User: The target is a 2Fe-2S ferredoxin-type domain: MATIYVTDRDGTEHQIDGTVGQSLMEALRELDYGVEALCGGMCSCATCHVFIESEWYTGLTPPQDDELELLEETESYQVSHSRLSCQVEFAAALAGIRLTIAPEE
The starting design is a 92-residue minibinder: SDALVPELVERFAELVRRTRSVDLLIAEMRRIFAELAREEDPFRLGIRHMRLTTKTIRRLHPEKLELLRRVFQHPEFQELWNDYMAAARAAR

Predicted complex (target, then binder):
Amino acid sequence: MATIYVTDRDGTEHQIDGTVGQSLMEALRELDYGVEALCGGMCSCATCHVFIESEWYTGLTPPQDDELELLEETESYQVSHSRLSCQVEFAAALAGIRLTIAPEE
Amino acid sequence: SDALVPELVERFAELVRRTRSVDLLIAEMRRIFAELAREEDPFRLGIRHMRLTTKTIRRLHPEKLELLRRVFQHPEFQELWNDYMAAARAAR
């Protein structure tokens, strides 16, 4: 378990625990204010969309072609911030990662 | 060709409105992907279809989002989607 800082759609910051070795989506889907995760991590729906703070974004493995294509179809896409949380493995090095839940689309 | 994805999404969304059958919806998605597989760039079209489907159902039939979740997370659909995307990626 390690800490994730999550800003919800109302702008309120929360501190939660994520399981190292699972995706960020797995932690966020359990939250009342979290991600919908409609497709359950199949990279087919974009309902797990988050904005990663720039300090943390640059250290992530870049999105694969399907993730990028899906993100670019969203109205809220932010270059250098947008990720699908199902595609980000929560590793120990990401302890303290800061992110914002993207608007529902 | 420009209208193909919106037309298929509209037909699928109407079927979602009318039914509770996950199996029927998966069968329709199989037909849709077979049609898209014959088009130029099935990779992009498949992703556009899935994104537009979610958007359309949320806007027009939000009470059906749980049914849509059951379809998208169904193992048979996940296999269908993975097979479609693998073939579509190889065709690029």
Where do they meet?

Expert: The binder's third helix lies against an acidic stretch of the target, including Asp65, Asp66, Glu69, Leu70 and Glu73, and reaches target Glu36, Glu75 and Glu105. Its fourth and fifth helices cover a target loop running from Leu38 past Met42 to Cys45. All structures and binding effects here are a prediction model's estimates, not measurements.

User: Do Arg69→Lys, Phe72→Tyr and Trp81→Tyr together sacrifice binding strength?

Expert: No, predicted strength is preserved, and the starting design remains the current lead. Lys69 still rests on target Leu38, though near the like-charged target Arg29. Tyr72 adds contact with target Cys45, while Tyr81 loses tryptophan's packing and backbone hydrogen bond at target Met42. Gains and losses may cancel.

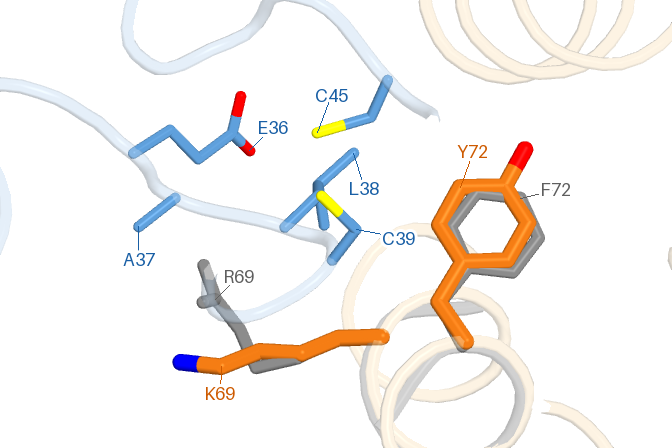
Phe72→Tyr and Arg69→Lys near target Leu38, Cys39 and Cys45, with old side chains gray, new ones orange and target residues blue. Dashes in these pictures mark polar contacts in a single prediction; only those that persist from model to model count as bonds in the text.

User: Does the Ile47→Leu design bind more tightly than the current lead?

Expert: No, predicted binding is essentially unchanged, so Ile47 stays. The similarly sized leucine covers the same target residues, Asp66, Glu69 and Leu70. Binder Arg51 loses its hydrogen bond to the target's Cys45 backbone, at no evident cost.

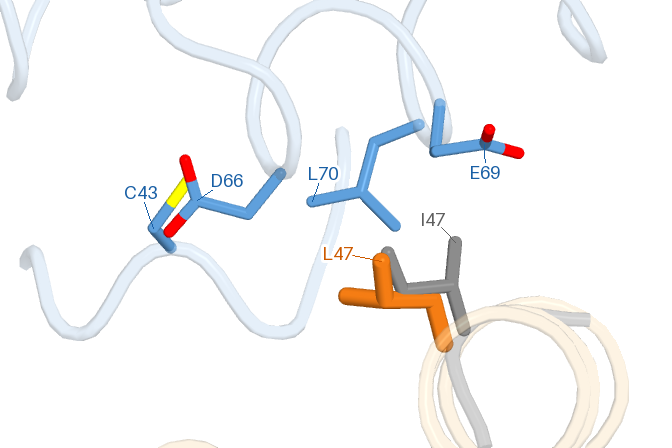
Ile47→Leu beside target Asp66, Glu69 and Leu70.

User: How do Arg51→Lys, Gln73→Leu and Arg92→Ile affect the favourability of binding?

Expert: It goes down sharply in the prediction, and none is kept. Lys51 retains the salt bridge to target Glu105 but loses the Cys45 bond. Leu73 cannot make glutamine's hydrogen bonds to the backbone of target Ala37 and Leu38, a plausible but unisolated cause. Position 92 hardly touches the target either way.

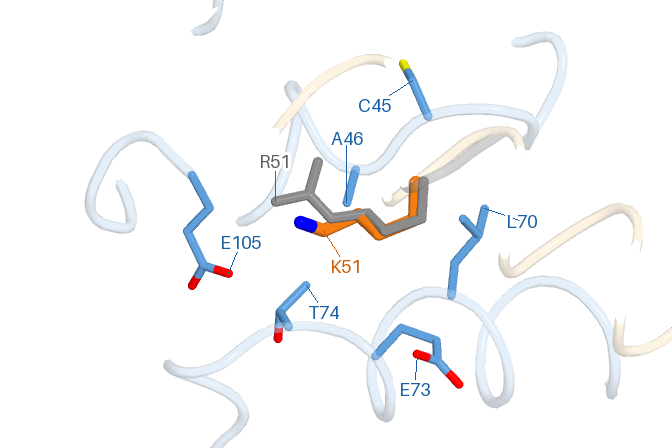
Arg51→Lys among target Cys45, Leu70, Glu73 and Glu105.

User: Is combining Ile47→Asp, Arg51→Met and Phe72→Ile bad news for binding?

Expert: Yes, predicted binding suffers badly, so the design is dropped. No reliable docked arrangement emerges. Asp47 would put negative charge by target Asp66 and Glu69, Met51 cannot form the salt bridge to target Glu105, and Ile72 is smaller than the ring on target Leu38 and Cys39. Any could contribute.

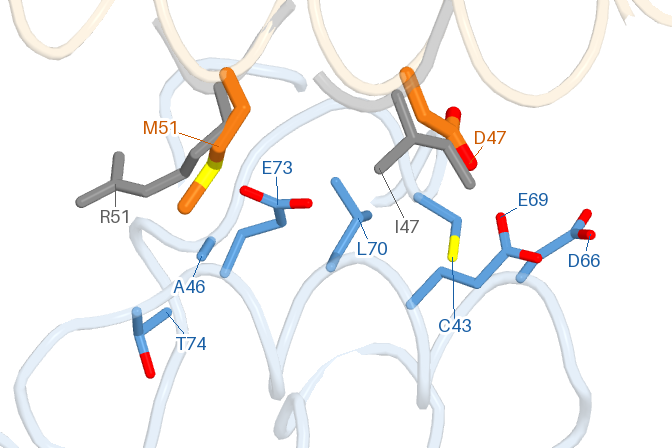
Arg51→Met and Ile47→Asp near target Asp66, Glu69, Leu70 and Glu73.

User: What's the binding outcome of Arg44→Gly, Ile47→Thr and Leu65→Met?

Expert: A predicted reduction, so the lead stands. Gly44 gives up the salt bridge to target Glu69, and the smaller Thr47 no longer reaches target Asp66. Met65 sits more closely against target Leu38, apparently without making up for those losses.

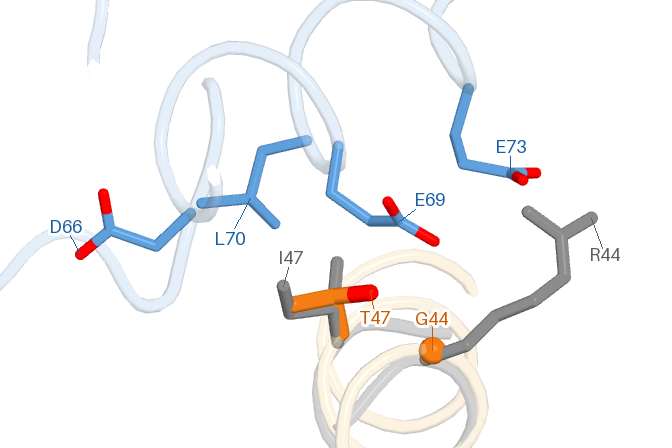
Ile47→Thr and Arg44→Gly facing target Asp66, Glu69 and Leu70.

User: Suppose Asn82→Arg were introduced. What would happen to binding?

Expert: It is predicted to improve, and this design becomes the current lead. Asparagine only grazes target Met42, whereas the longer arginine lies against it. No salt bridge appears, so the extra packing may be the explanation.

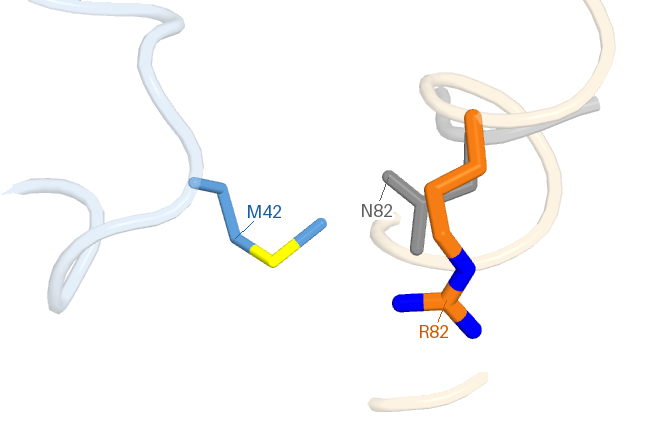
Asn82→Arg next to target Met42.

User: Do Arg44→His, Phe72→Met and Glu79→Arg sacrifice binding strength?

Expert: No, predicted strength improves, and all three join Arg82 in the current lead. His44 replaces the salt bridge to target Glu69 with a hydrogen bond. Flexible Met72 keeps contact with target Leu38 and Cys39 and adds Ser44 and Cys45. Position 79 has no lasting contact before or after, though positive charge may suit this acidic target. The credit cannot be divided.

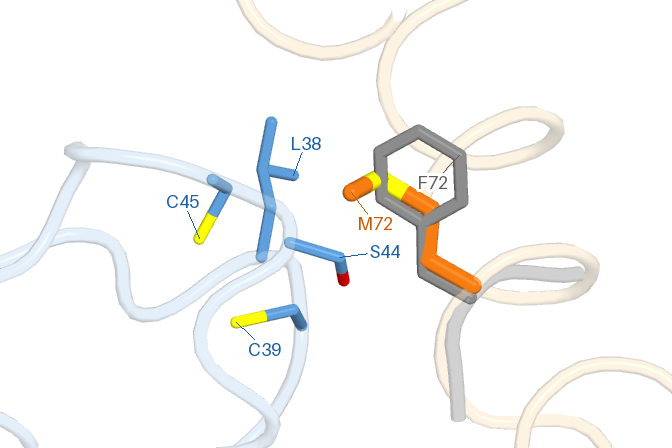
Phe72→Met against target Leu38, Cys39, Ser44 and Cys45.

User: Does the Ile47→Met design bind more tightly than the current lead?

Expert: No, modelled binding is much weaker, and Ile47 stays. Methionine still touches target Asp66, Glu69 and Leu70, while binder Arg69 loses a hydrogen bond to the target's Ala37 backbone. That hardly explains so large a drop. Since leucine is tolerated, a compact, branched hydrophobic side chain may fit best.

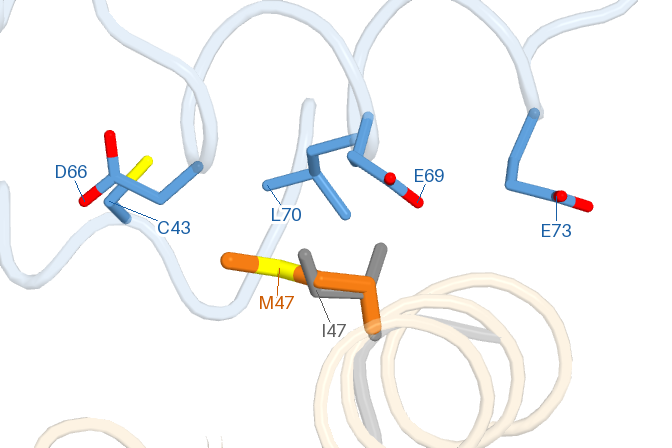
Ile47→Met beside target Asp66, Glu69 and Leu70.

User: How does Met50→Ser affect the favourability of binding?

Expert: The predicted favourability goes down, so Met50 stays. Both side chains touch target Ser44, and serine even adds a hydrogen bond to its backbone. But contacts shift elsewhere, with binder Met72 leaving target Cys45 and binder Arg69 losing its Ala37 bond. Methionine's length may help seat the binder on this loop.

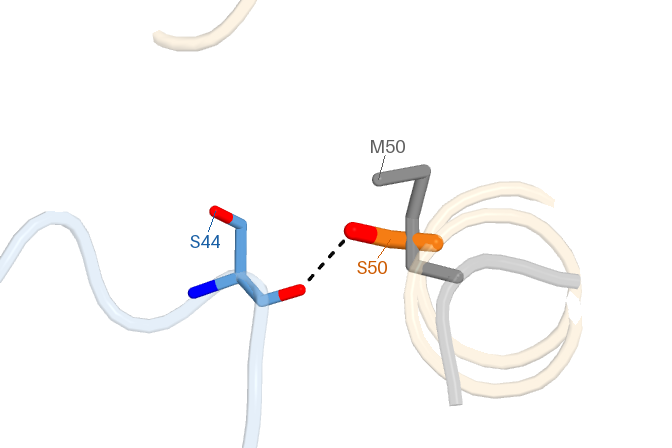
Met50→Ser at target Ser44.

User: Is Arg69→Phe bad news for binding?

Expert: Yes, predicted binding suffers greatly, and Arg69 stays. In the current lead, arginine hydrogen-bonds to the backbone of target Glu36 and Ala37. Phenylalanine keeps the Leu38 contact and removes the charge near target Arg29, but cannot make those bonds. Together with lysine's earlier tolerance, this suggests a preference for a long, polar side chain.

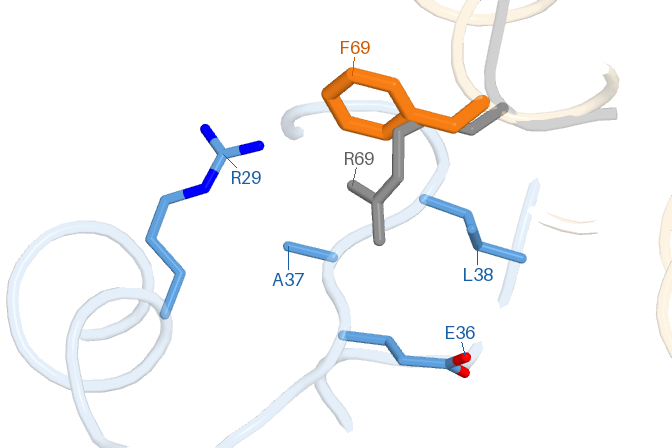
Arg69→Phe near target Arg29, Glu36, Ala37 and Leu38.

User: What's the binding outcome of Phe77→Ser?

Expert: A large predicted reduction, so it is discarded. The model cannot place this design with any certainty. Phe77 only brushes target Ser44, so direct contacts don't account for the result. The ring may support the binder's own helix packing.

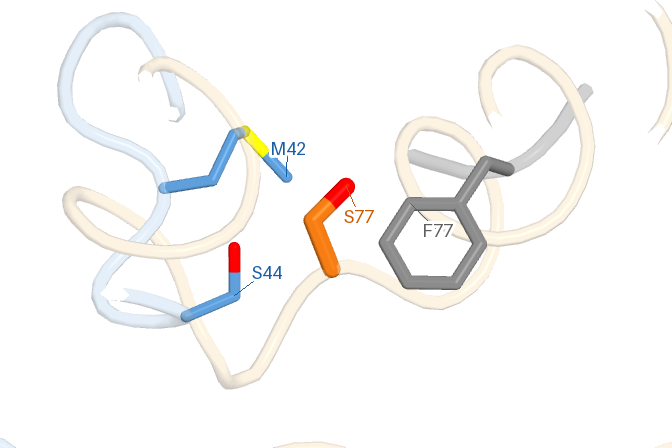
Phe77→Ser, overlaid on the earlier design's pose, near target Met42 and Ser44.

User: Suppose Phe43→Tyr were introduced. What would happen?

Expert: Binding is expected to weaken, so Phe43 stays. Tyrosine gains hydrogen bonds to target Asp66 but loses contact with Asp65, and binder Ile47 comes away from Asp66. Accommodating the hydroxyl may cost more in packing than it returns.

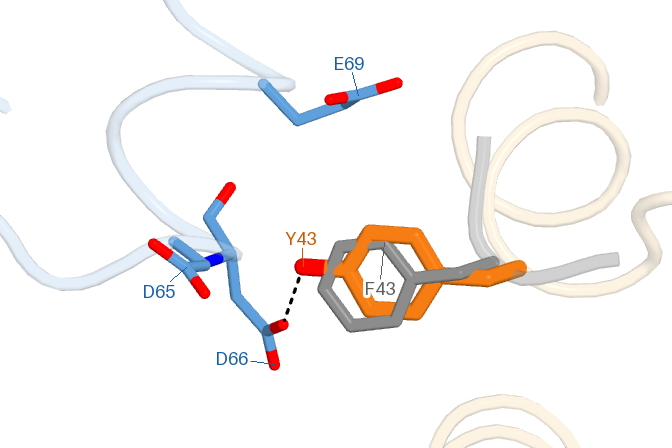
Phe43→Tyr against target Asp65, Asp66 and Glu69.

User: Do Phe43→Arg, Arg58→Asp and Arg69→Ser sacrifice binding strength?

Expert: Yes, a great deal of predicted strength is lost, and none is kept. The model finds no dependable binding arrangement. Arg58 pairs with target Glu36 and bonds to the Glu105 backbone, so aspartate there would probably be repelled. The design also removes the ring at 43 and the long side chain at 69, leaving the cause unresolved.

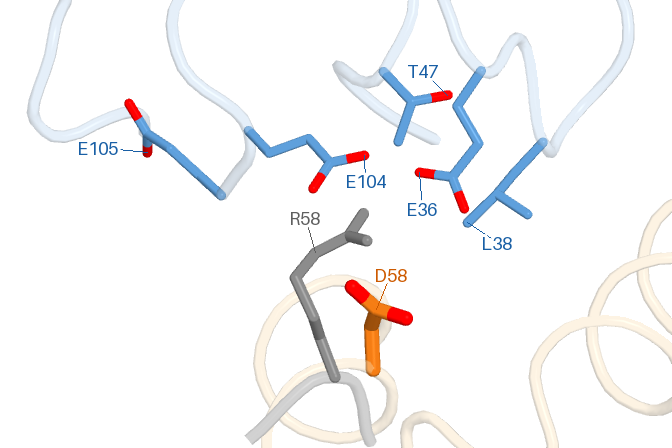
Arg58→Asp, overlaid on the earlier design's pose, near target Glu36, Glu104 and Glu105.

User: Does the Arg48→Lys design bind more tightly than the current lead?

Expert: No, computed binding is essentially unchanged, and Arg48 stays. Both residues are positive and only skim target Glu73, so the swap alters little.

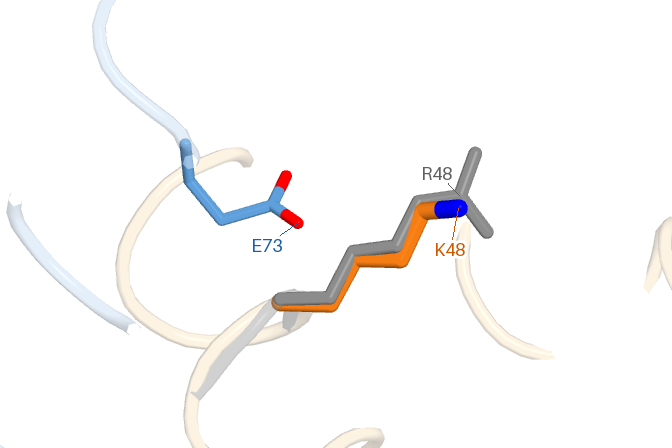
Arg48→Lys near target Glu73.

User: How does Arg89→Asn affect the favourability of binding?

Expert: It is predicted to go down, so Arg89 stays. Arginine forms salt bridges with target Asp65 and Asp66, while short, neutral asparagine holds neither. Binder Arg92 switches from target Glu69 to Asp65, which evidently falls short of compensating.

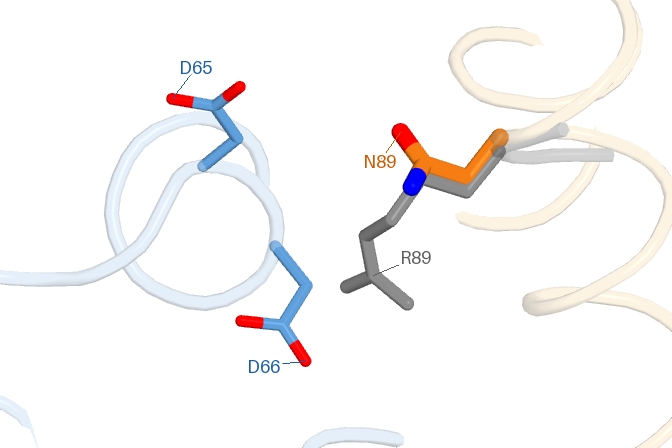
Arg89→Asn opposite target Asp65 and Asp66.

User: Is Met50→Ile bad news for binding?

Expert: Yes, modelled binding suffers heavily, and Met50 stays. Isoleucine still touches target Ser44, but the Cys45 and Ala37 contacts lost with serine disappear again. Hydrophobicity alone seems insufficient, and methionine's long, unbranched shape may matter. The contacts don't show why isoleucine fares so poorly.

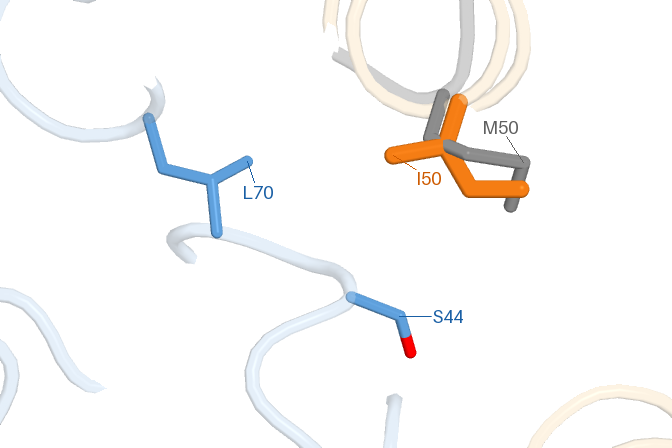
Met50→Ile near target Ser44 and Leu70.

User: What's the binding outcome of Arg51→Tyr?

Expert: A predicted improvement, making this design the current lead. Tyrosine trades the salt bridge to target Glu105 for a hydrogen bond, keeps contact with target Leu70 and Glu73, and swaps Ala46 for Thr74. Target Glu73 also gains a hydrogen bond from binder His44 and a salt bridge from binder Arg48. The ring may seat this helix better while its hydroxyl keeps the polar link.

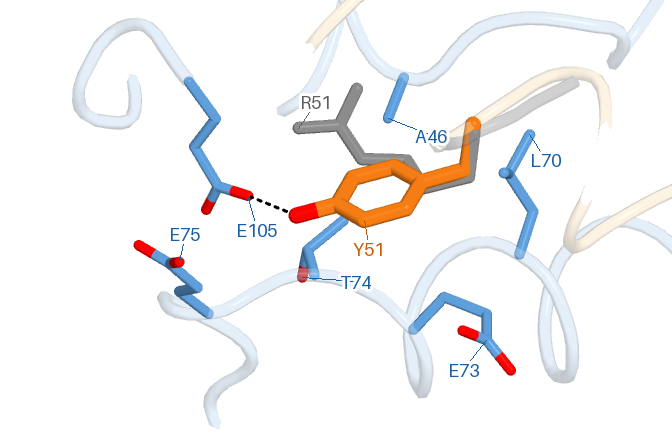
Arg51→Tyr among target Leu70, Glu73, Thr74 and Glu105.

User: Suppose Trp81→Phe were introduced. What would happen?

Expert: Predicted binding would weaken, so Trp81 stays. Tryptophan spans target Met42, Cys43 and Ser44, and hydrogen-bonds to the Met42 backbone. Phenylalanine, smaller and lacking a donor, touches only Ser44. Tyr81 loses the Met42 bond too in a design that holds level, but its companion mutations may mask the cost.

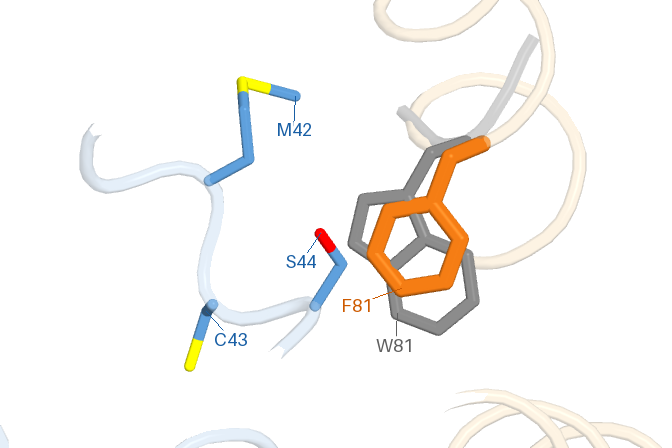
Trp81→Phe beside target Met42, Cys43 and Ser44.

User: Which design is best overall?

Expert: The one carrying Arg44→His, Arg51→Tyr, Phe72→Met, Glu79→Arg and Asn82→Arg. It is predicted to bind far better than the start, with a confidently modelled interface.
Its sequence is: SDALVPELVERFAELVRRTRSVDLLIAEMRRIFAELAREEDPFHLGIRHMYLTTKTIRRLHPEKLELLRRVMQHPEFQRLWRDYMAAARAAR

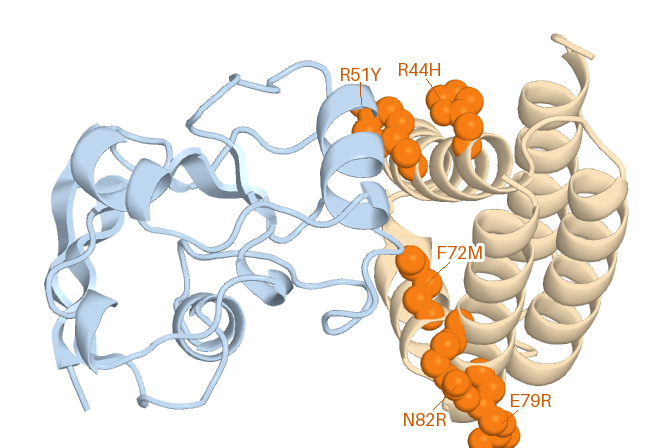
The final complex, with the target pale blue, the binder pale orange and side chains that differ from the start as orange spheres.

User: What does this target want from a binder?

Expert: Along the target's acidic helix, the predictions favor binder Phe43, isoleucine or leucine at 47, and Tyr51, which combines packing with a hydrogen bond. Around them, they favor positive partners for the target's carboxylates, most clearly Arg89 at Asp65 and Asp66. Binder Arg48, Lys55 and Arg58 form further salt bridges, and His44 adds hydrogen bonds.

Over the target's Leu38–Cys45 loop, they favor slender Met50, large Trp81, a long side chain such as Arg82, and a long polar residue at 69. Met72's packing and Gln73's backbone bonds look useful, though neither is tested alone. Phe77 seems important despite its scant contact.

The predictions disfavor methionine at 47, serine or isoleucine at 50, phenylalanine at 69 or 81, and probably any acid facing the target's carboxylates. As Tyr43 and Ser50 suggest, an added hydrogen bond is a poor trade if it disturbs the surrounding fit.